Replacements in an antibody Fv directed at a KaiB family protein

The target was a circadian clock KaiB family protein from an Actinomycetota bacterium. The site combined its N-terminal stretch with neighbouring strands, loops and part of a helix.

Target sequence: MNVGDEMATYSYRIYVVANRPSSRAALDNLRALCEASVPGDYELEVVDVLHQPDRAEVARIMVTPTVVKLAPLPRRRVIGDLSDRRLAAIALDLFGHEDEATRGGMR

Starting Fv: VH: QVQLVQSGAEVKKPGASVKVSCKASGYDIEYTWIHWVRQAPGQGLEWIGKIFAGNGVTHFNQKFEDRATLTVDRSTSTVYMELSSLRSEDTAVYYCAKLGGAESHYWGQGTTVTVSS VL: DIQMTQSPSSLSASVGDRVTITCRTSGNIHNLLAWYQQKPGKAPKLLIYNAAFLADAVPSRFSGSGSGTDYTLTISSLQPEDFATYYCQHFTRRSTTFGGGTKVEIK

Folding the sequences together gives this model.
Amino acid sequence: MNVGDEMATYSYRIYVVANRPSSRAALDNLRALCEASVPGDYELEVVDVLHQPDRAEVARIMVTPTVVKLAPLPRRRVIGDLSDRRLAAIALDLFGHEDEATRGGMR
Amino acid sequence: QVQLVQSGAEVKKPGASVKVSCKASGYDIEYTWIHWVRQAPGQGLEWIGKIFAGNGVTHFNQKFEDRATLTVDRSTSTVYMELSSLRSEDTAVYYCAKLGGAESHYWGQGTTVTVSS
Amino acid sequence: DIQMTQSPSSLSASVGDRVTITCRTSGNIHNLLAWYQQKPGKAPKLLIYNAAFLADAVPSRFSGSGSGTDYTLTISSLQPEDFATYYCQHFTRRSTTFGGGTKVEIK
């Protein structure tokens, strides 16, 4: 078993209502966290709940924006615009992928 | 509506190259991997490779690494797969697809490439 | 690279039967496995992701299970529309591999 090289791409989904400021902020913050922590090793999917309401209903999304980590396990779910980037990074398993010298630049 | 729309069918001679396009609409491809998968008549699915649309980084099935090229035009949200030095066994339907750990997967309609003398 | 062995290559079953398809891997893939259904002339359709999670709009008679190197797709009560070829798929950071497929024939 090849550890490290066989780690999954980090997969996130964000449920939004398009054009709301909080949804745009959440997407921007999520993108920034992924680029800081796992550049080239992630993918993001945006679900506009107005255009795809069945998908939000099946996932039991009650509030937008909501971010879900789908892979690697375990799954995580965070509600809100991710404005506290440090707390969001911990909650979404995006903390600790940089060396100590650059940790202070993460928001 | 999310769509991956591929270019039309191609007929090629052995030794030629083919370039298939895959245009994404209805979602932001910048931070997604686009995969290429083929299926010869009556056969299973065979992964060719993938490209990260945001920066052009690629990974390939070793079988295709010396003949396949993947590129992206971010301004048109279009991914391209080129396969060179074609042989008759390259006759297949070629798909682009958004795959991975997320539940939502999107497949192009497929592009038939026929290689015959 | 991870090798995948899907079995059986084909099977025949009656409507109402419980059908089990297996996918074995050469090393631990940490549940990074999906199951697809493909009908003739159509692109594959996702059934199961992350080994056990049911995709949107997929009937609950489909389920995925397994861990480590052994994974199964189960159809609890086979229906006429389930005639198709089924593929397992594993992915890593750098690659994707499909199983050889299982053709399910009714009767």

All structures and outcomes here were model predictions, untested by experiment. Numbering ran sequentially along each chain. Binder residues are marked heavy or light, and unmarked residues are the target's. Each step was compared with the parent sequence, the best design up to that point.

The first step, light Phe53Asp, changed a CDR-L2 residue with no steady target contact. It was predicted to be deleterious and gave no reliable pose. The starting contacts did not explain this.

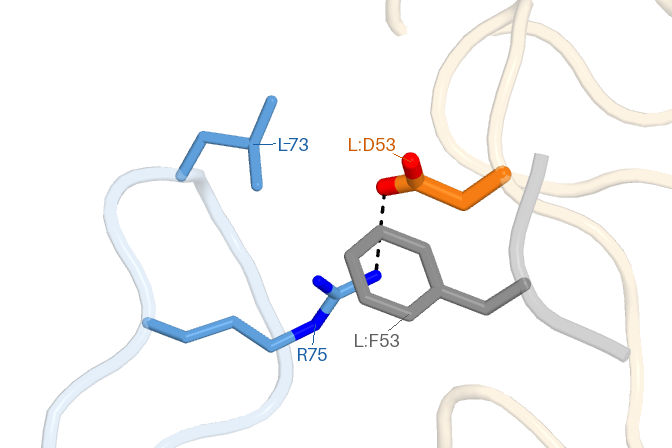
Light Phe53Asp near Leu73 and Arg75, with the old side chain gray, the new one orange and target residues blue. In every panel, a dashed line is a polar contact in that particular model; only those that persist from model to model count as bonds in the text.

Light His30Val + Asn50Val altered a CDR-L1 residue grazing Met1 and a CDR-L2 residue grazing Leu70 and Ala71. Computed binding went down, and the complex could not be placed with confidence. Both positions lost their polar groups, but either could have been responsible.

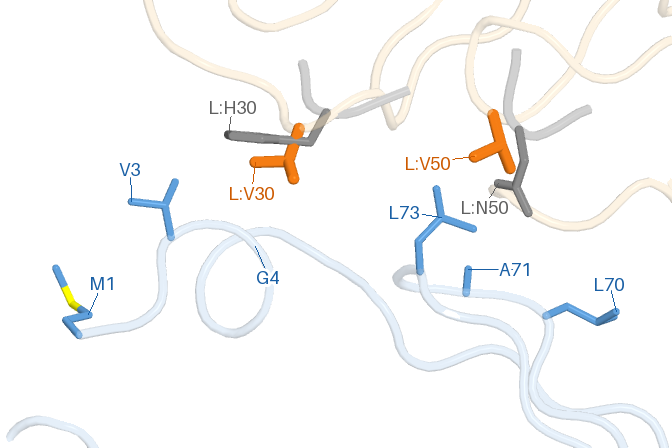
Light His30Val + Asn50Val with Met1, Leu70 and Ala71.

In heavy Trp33Ser + Val57Lys, the CDR-H1 tryptophan had only brushed Thr9, Gly40, Tyr42 and Glu43, and the CDR-H2 valine had no lasting contact. The pair was predicted to be beneficial and became the parent sequence. The pose shifted: heavy Ser33 formed a backbone hydrogen bond with Glu43, while heavy Lys57 bonded to the Pro39 backbone, packed on Gly40 and formed a salt bridge with Asp41, which light Arg93 gave up. Less bulk and a complementary charge probably let the heavy chain settle against this loop.

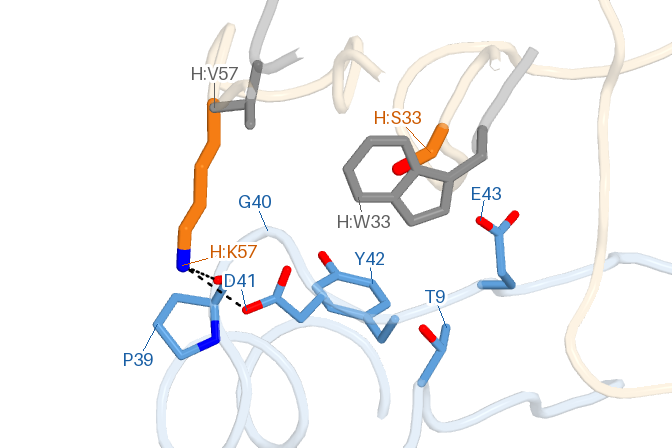
Heavy Trp33Ser + Val57Lys beside Pro39, Gly40, Asp41 and Glu43.

Heavy Phe52Tyr + Lys57Leu replaced that lysine along with a CDR-H2 ring resting on Gly40 and Tyr42. Computed binding fell sharply. Heavy Tyr52 kept the packing and added a hydrogen bond to the Tyr42 backbone, but heavy Leu57 held nothing. Losing the lysine's polar contacts was a likely contributor.

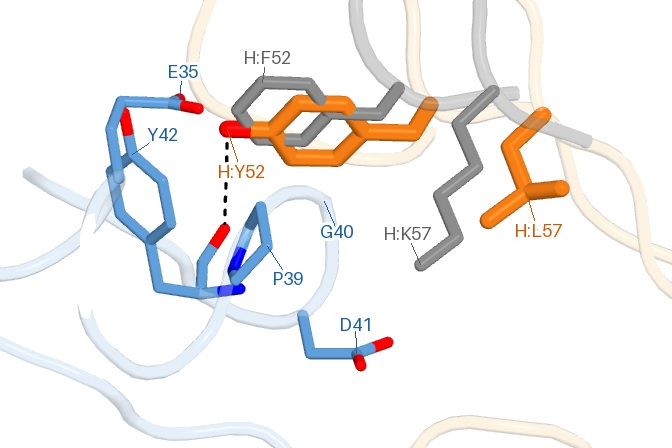
Heavy Phe52Tyr + Lys57Leu along the stretch from Pro39 to Tyr42.

Next came heavy Tyr31Ser + Leu99Val. The CDR-H1 tyrosine had packed on Leu27, Arg31 and Leu44 and shared a backbone hydrogen bond with Leu44; the CDR-H3 leucine had grazed Glu43. The prediction was neutral, and the parent sequence stayed. Heavy Ser31 kept the backbone bond, packed on Tyr42 and Leu44 and hydrogen-bonded to Arg31, while heavy Val99 still skimmed Glu43. A large ring therefore seemed unnecessary.

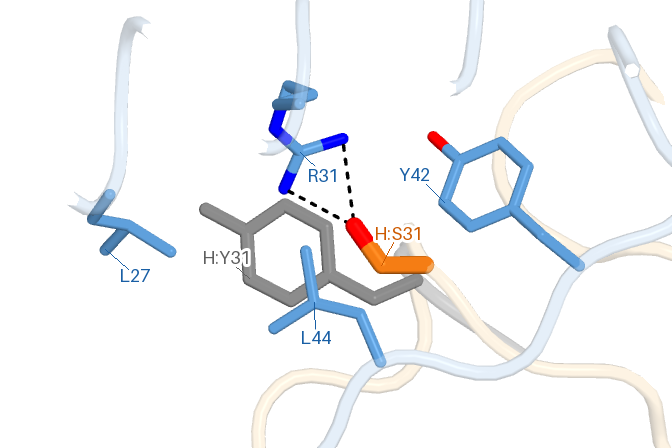
Heavy Tyr31Ser among Leu27, Arg31, Tyr42 and Leu44.

Heavy Ala102Val + light Arg93Leu involved a CDR-H3 alanine on Leu70 and a CDR-L3 arginine that lay along Glu6, Met7, Ala8 and Asp41, bonding to the backbone from Asp5 to Ala8. This was predicted to be deleterious. Heavy Val102 still met Leu70, and light Leu93 packed nearby, but of the hydrogen bonds it kept only the main-chain one to Met7. Exposed backbone probably suited arginine's hydrogen-bond donors better.

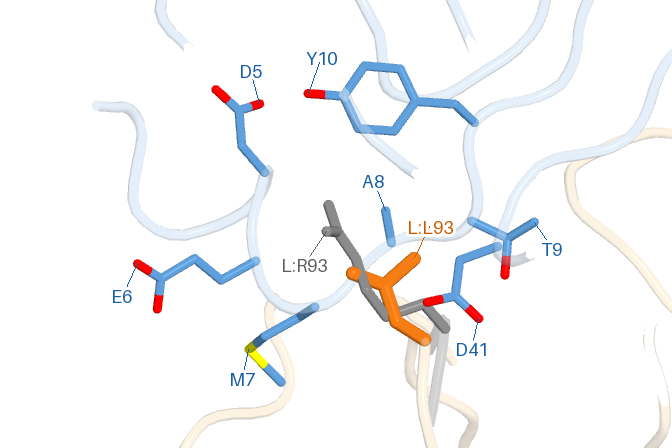
Light Arg93Leu beside Asp5, Glu6, Met7, Ala8 and Asp41.

Heavy Lys57Phe changed only the residue engaging Pro39, Gly40 and Asp41. Computed binding dropped. Like leucine before it, phenylalanine found no steady partner, suggesting that this acidic loop called for charge and hydrogen bonding over hydrophobic bulk.

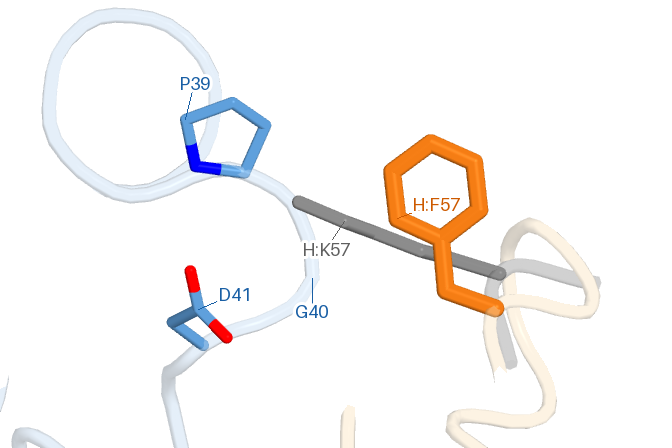
Heavy Lys57Phe next to Pro39, Gly40 and Asp41.

Heavy Tyr31Leu + light Thr92Gly revisited the tyrosine on Leu27, Arg31 and Leu44, together with a CDR-L3 threonine packed on Met7. Computed binding went up, and both replacements entered the parent sequence. Heavy Leu31 retained the Arg31 and Leu44 contacts, including the backbone bond, while light Gly92 only grazed Met7 and Thr9. Smaller side chains may have eased the fit, though the gain could not be assigned to either.

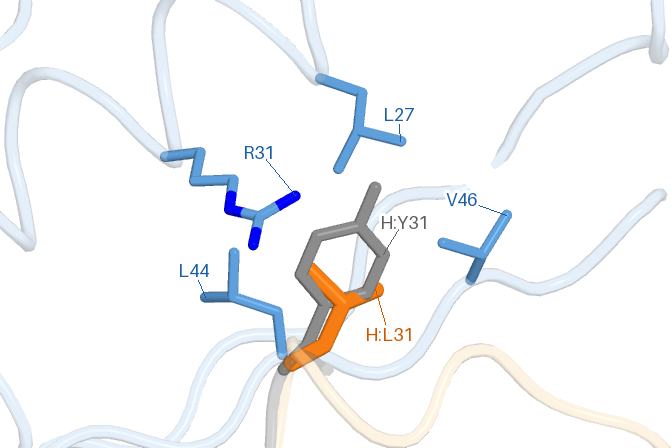
Heavy Tyr31Leu with Leu27, Arg31, Leu44 and Val46.

Heavy Leu31Gly removed the side chain lying on Arg31 and Leu44. It was predicted to be deleterious. The backbone bond survived, but the packing did not. Tyrosine, serine and leucine had all packed on Leu44, so some side chain there appeared useful.

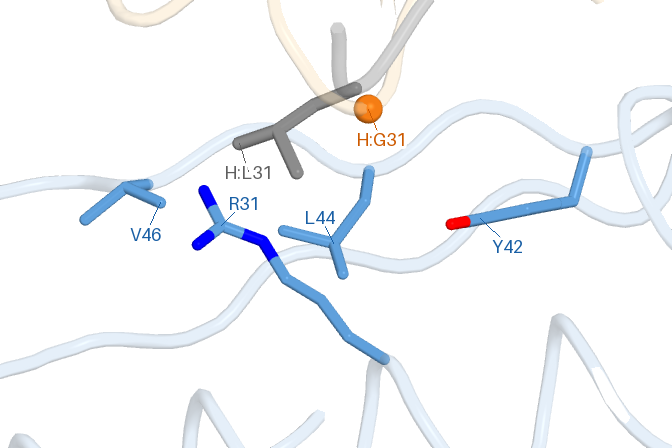
Heavy Leu31Gly near Arg31 and Leu44.

Light Phe91Met exchanged a CDR-L3 ring that rested on Thr9. Computed binding was essentially unchanged, and the parent sequence was retained. Methionine made no steady contact, implying that the ring's touch on Thr9 contributed little.

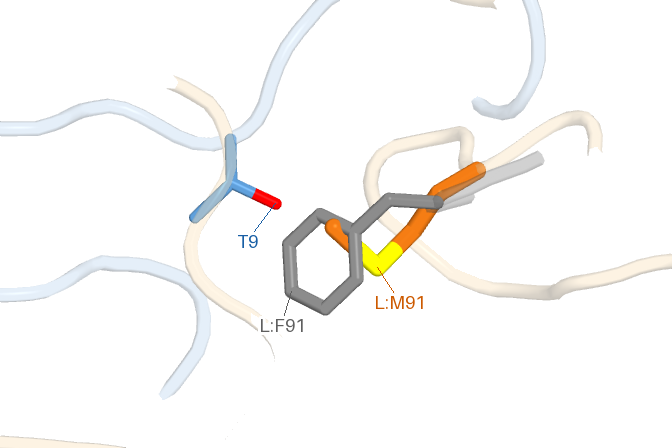
Light Phe91Met beside Thr9.

In heavy Thr32Val + Tyr106Leu, the CDR-H1 threonine had packed on Glu43 and the CDR-H3 tyrosine had just reached Glu45. The predicted effect was strongly deleterious. Heavy Val32 merely brushed Glu43 and Leu44, heavy Leu106 lost contact, and interactions with Leu70 and Arg75 disappeared elsewhere. Removing two hydroxyls beside an acidic strand may have unsettled the wider interface.

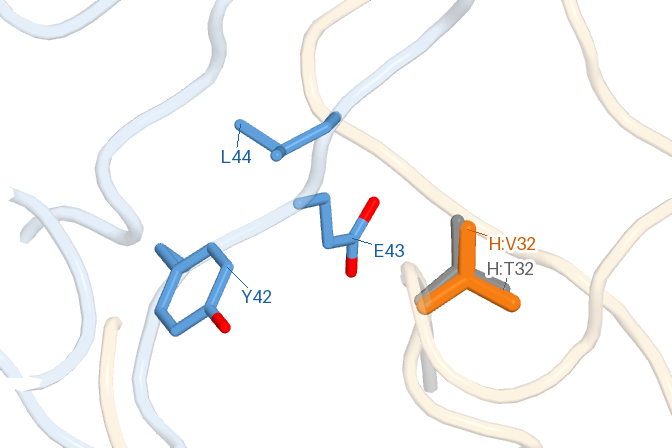
Heavy Thr32Val with Tyr42, Glu43 and Leu44.

Heavy Phe52Asn + light Asn50Tyr changed the ring on Gly40 and Tyr42 and an asparagine that by then bonded to the Leu70 backbone and packed on Leu73. Computed binding went down steeply, leaving no dependable pose. Lost aromatic packing, crowding near Leu70, or both could have caused this.

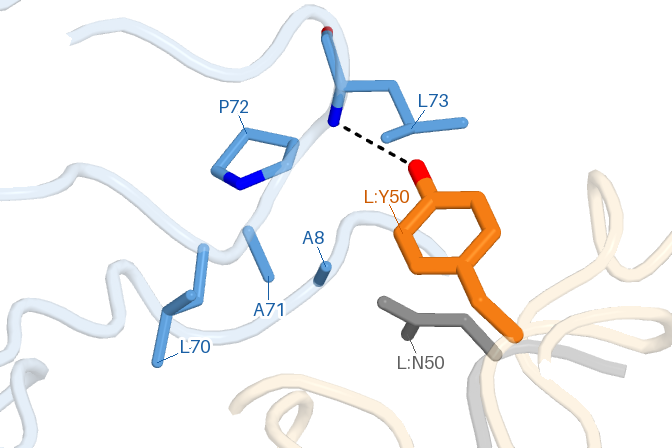
Light Asn50Tyr near Leu70, Ala71 and Leu73.

Heavy Leu31Tyr + light Phe91Leu replaced the leucine on Arg31 and Leu44 and the ring on Thr9. The combination was predicted to be deleterious. Heavy Tyr31 regained Leu27, light Leu91 had no stable contact, and the pose moved, costing CDR-H3 its contacts with Leu70 and Glu45. The bulkier tyrosine may have driven the shift, but it was not tested alone.

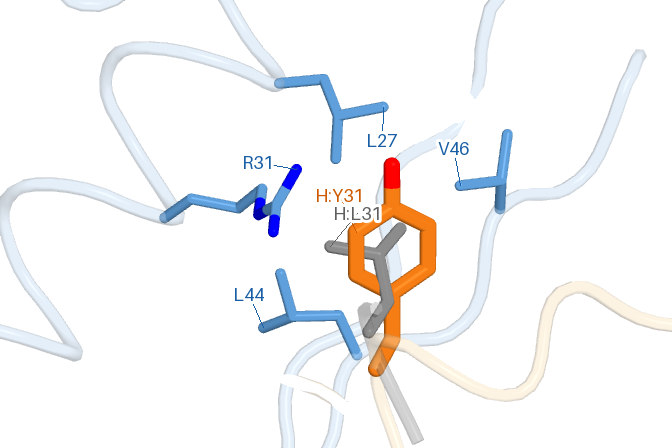
Heavy Leu31Tyr with Leu27, Arg31 and Leu44.

Heavy Gly101Asp + Glu103Ser altered two CDR-H3 residues, a glycine skimming Ser11 and Ala71 and a glutamate salt-bridged to Arg13. A large fall in computed binding followed, without a credible pose. The pair removed the glutamate's charge and added bulk close to the target, and either may have mattered.

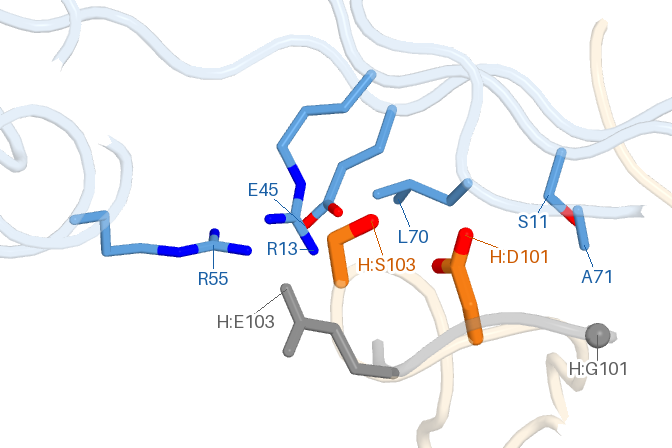
Heavy Gly101Asp + Glu103Ser laid onto the parent's pose, near Ser11, Arg13 and Ala71.

Heavy Asn55Pro + light Arg93Lys changed a CDR-H2 residue grazing Glu35, Pro39 and Gly40, and the arginine running along Asp5 to Ala8 and Asp41. This was predicted to be highly deleterious, and the pose became uncertain. Proline may have distorted CDR-H2, or lysine, despite its charge, may have lacked arginine's range of hydrogen bonds.

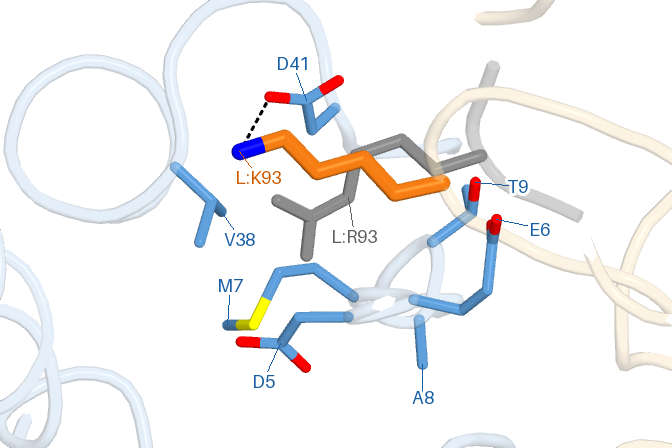
Light Arg93Lys with Asp5, Glu6, Met7, Ala8 and Asp41.

Light Leu32Ala shortened a CDR-L1 side chain packed on Met7 and Ala8. Computed binding rose, and the variant became the parent sequence. Alanine kept both contacts, while light Ile2 and light His90 gained Glu6, although a few contacts elsewhere lapsed. The extra room probably let the target's N-terminal stretch settle against the light chain.

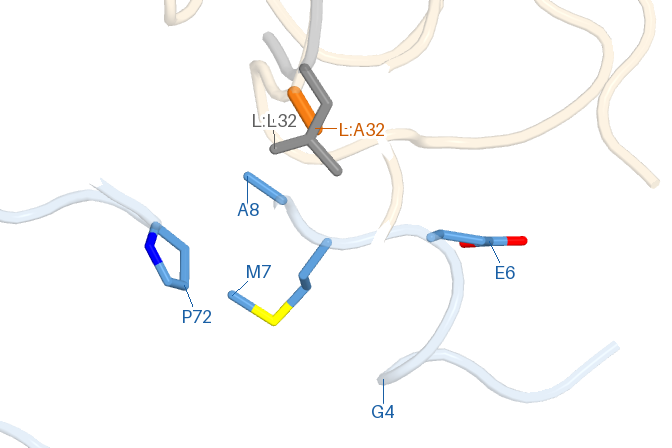
Light Leu32Ala beside Glu6, Met7 and Ala8.

Heavy Ser33Ile replaced the serine that shared a backbone hydrogen bond with Glu43. It was predicted to be severely deleterious and yielded no trustworthy pose. A branched side chain probably obstructed the close approach to the strand, consistent with tryptophan having barely engaged it.

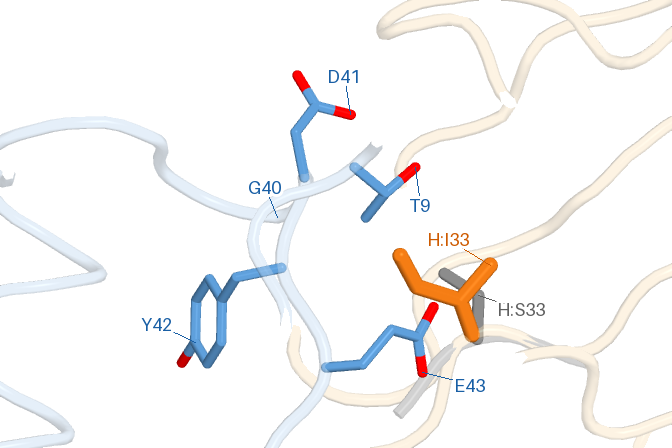
Heavy Ser33Ile laid onto the parent's pose, near Thr9, Tyr42 and Glu43.

The best design carried heavy Tyr31Leu + Trp33Ser + Val57Lys and light Leu32Ala + Thr92Gly. Its computed binding was far above that of the starting Fv, and its interface was modelled with confidence.

Final Fv: VH: QVQLVQSGAEVKKPGASVKVSCKASGYDIELTSIHWVRQAPGQGLEWIGKIFAGNGKTHFNQKFEDRATLTVDRSTSTVYMELSSLRSEDTAVYYCAKLGGAESHYWGQGTTVTVSS VL: DIQMTQSPSSLSASVGDRVTITCRTSGNIHNALAWYQQKPGKAPKLLIYNAAFLADAVPSRFSGSGSGTDYTLTISSLQPEDFATYYCQHFGRRSTTFGGGTKVEIK

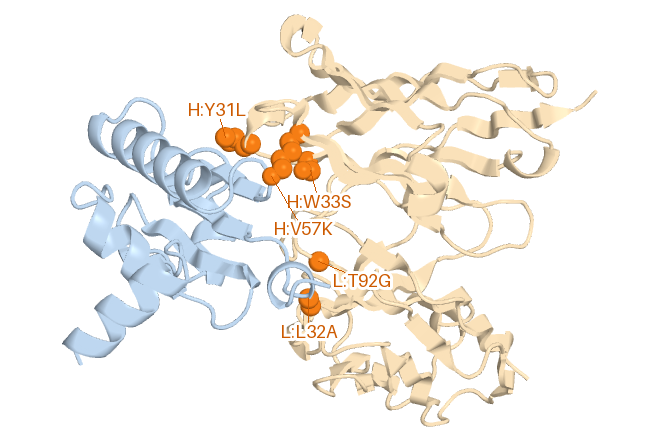
The final complex, with the target pale blue, the binder pale orange and side chains differing from the start as orange spheres.

Overall, the predictions favored a close fit to the target's exposed backbone, supported by complementary charges. Along Pro39 to Leu44, they favored a positive side chain at heavy 57 for Asp41, a small one at heavy 33, and leucine at heavy 31 to pack on Arg31 and Leu44. Along Asp5 to Thr9, they favored alanine at light 32. With less certainty, since these positions changed only in pairs, they also favored glycine at light 92, arginine at light 93, phenylalanine at heavy 52, glutamate at heavy 103 facing Arg13, and asparagine at light 50 by the Leu70 backbone. The clearest things to avoid were hydrophobic residues at heavy 57, branched bulk at heavy 33, glycine at heavy 31 and aspartate at light 53, where phenylalanine ended up packed on Leu73 and Arg75.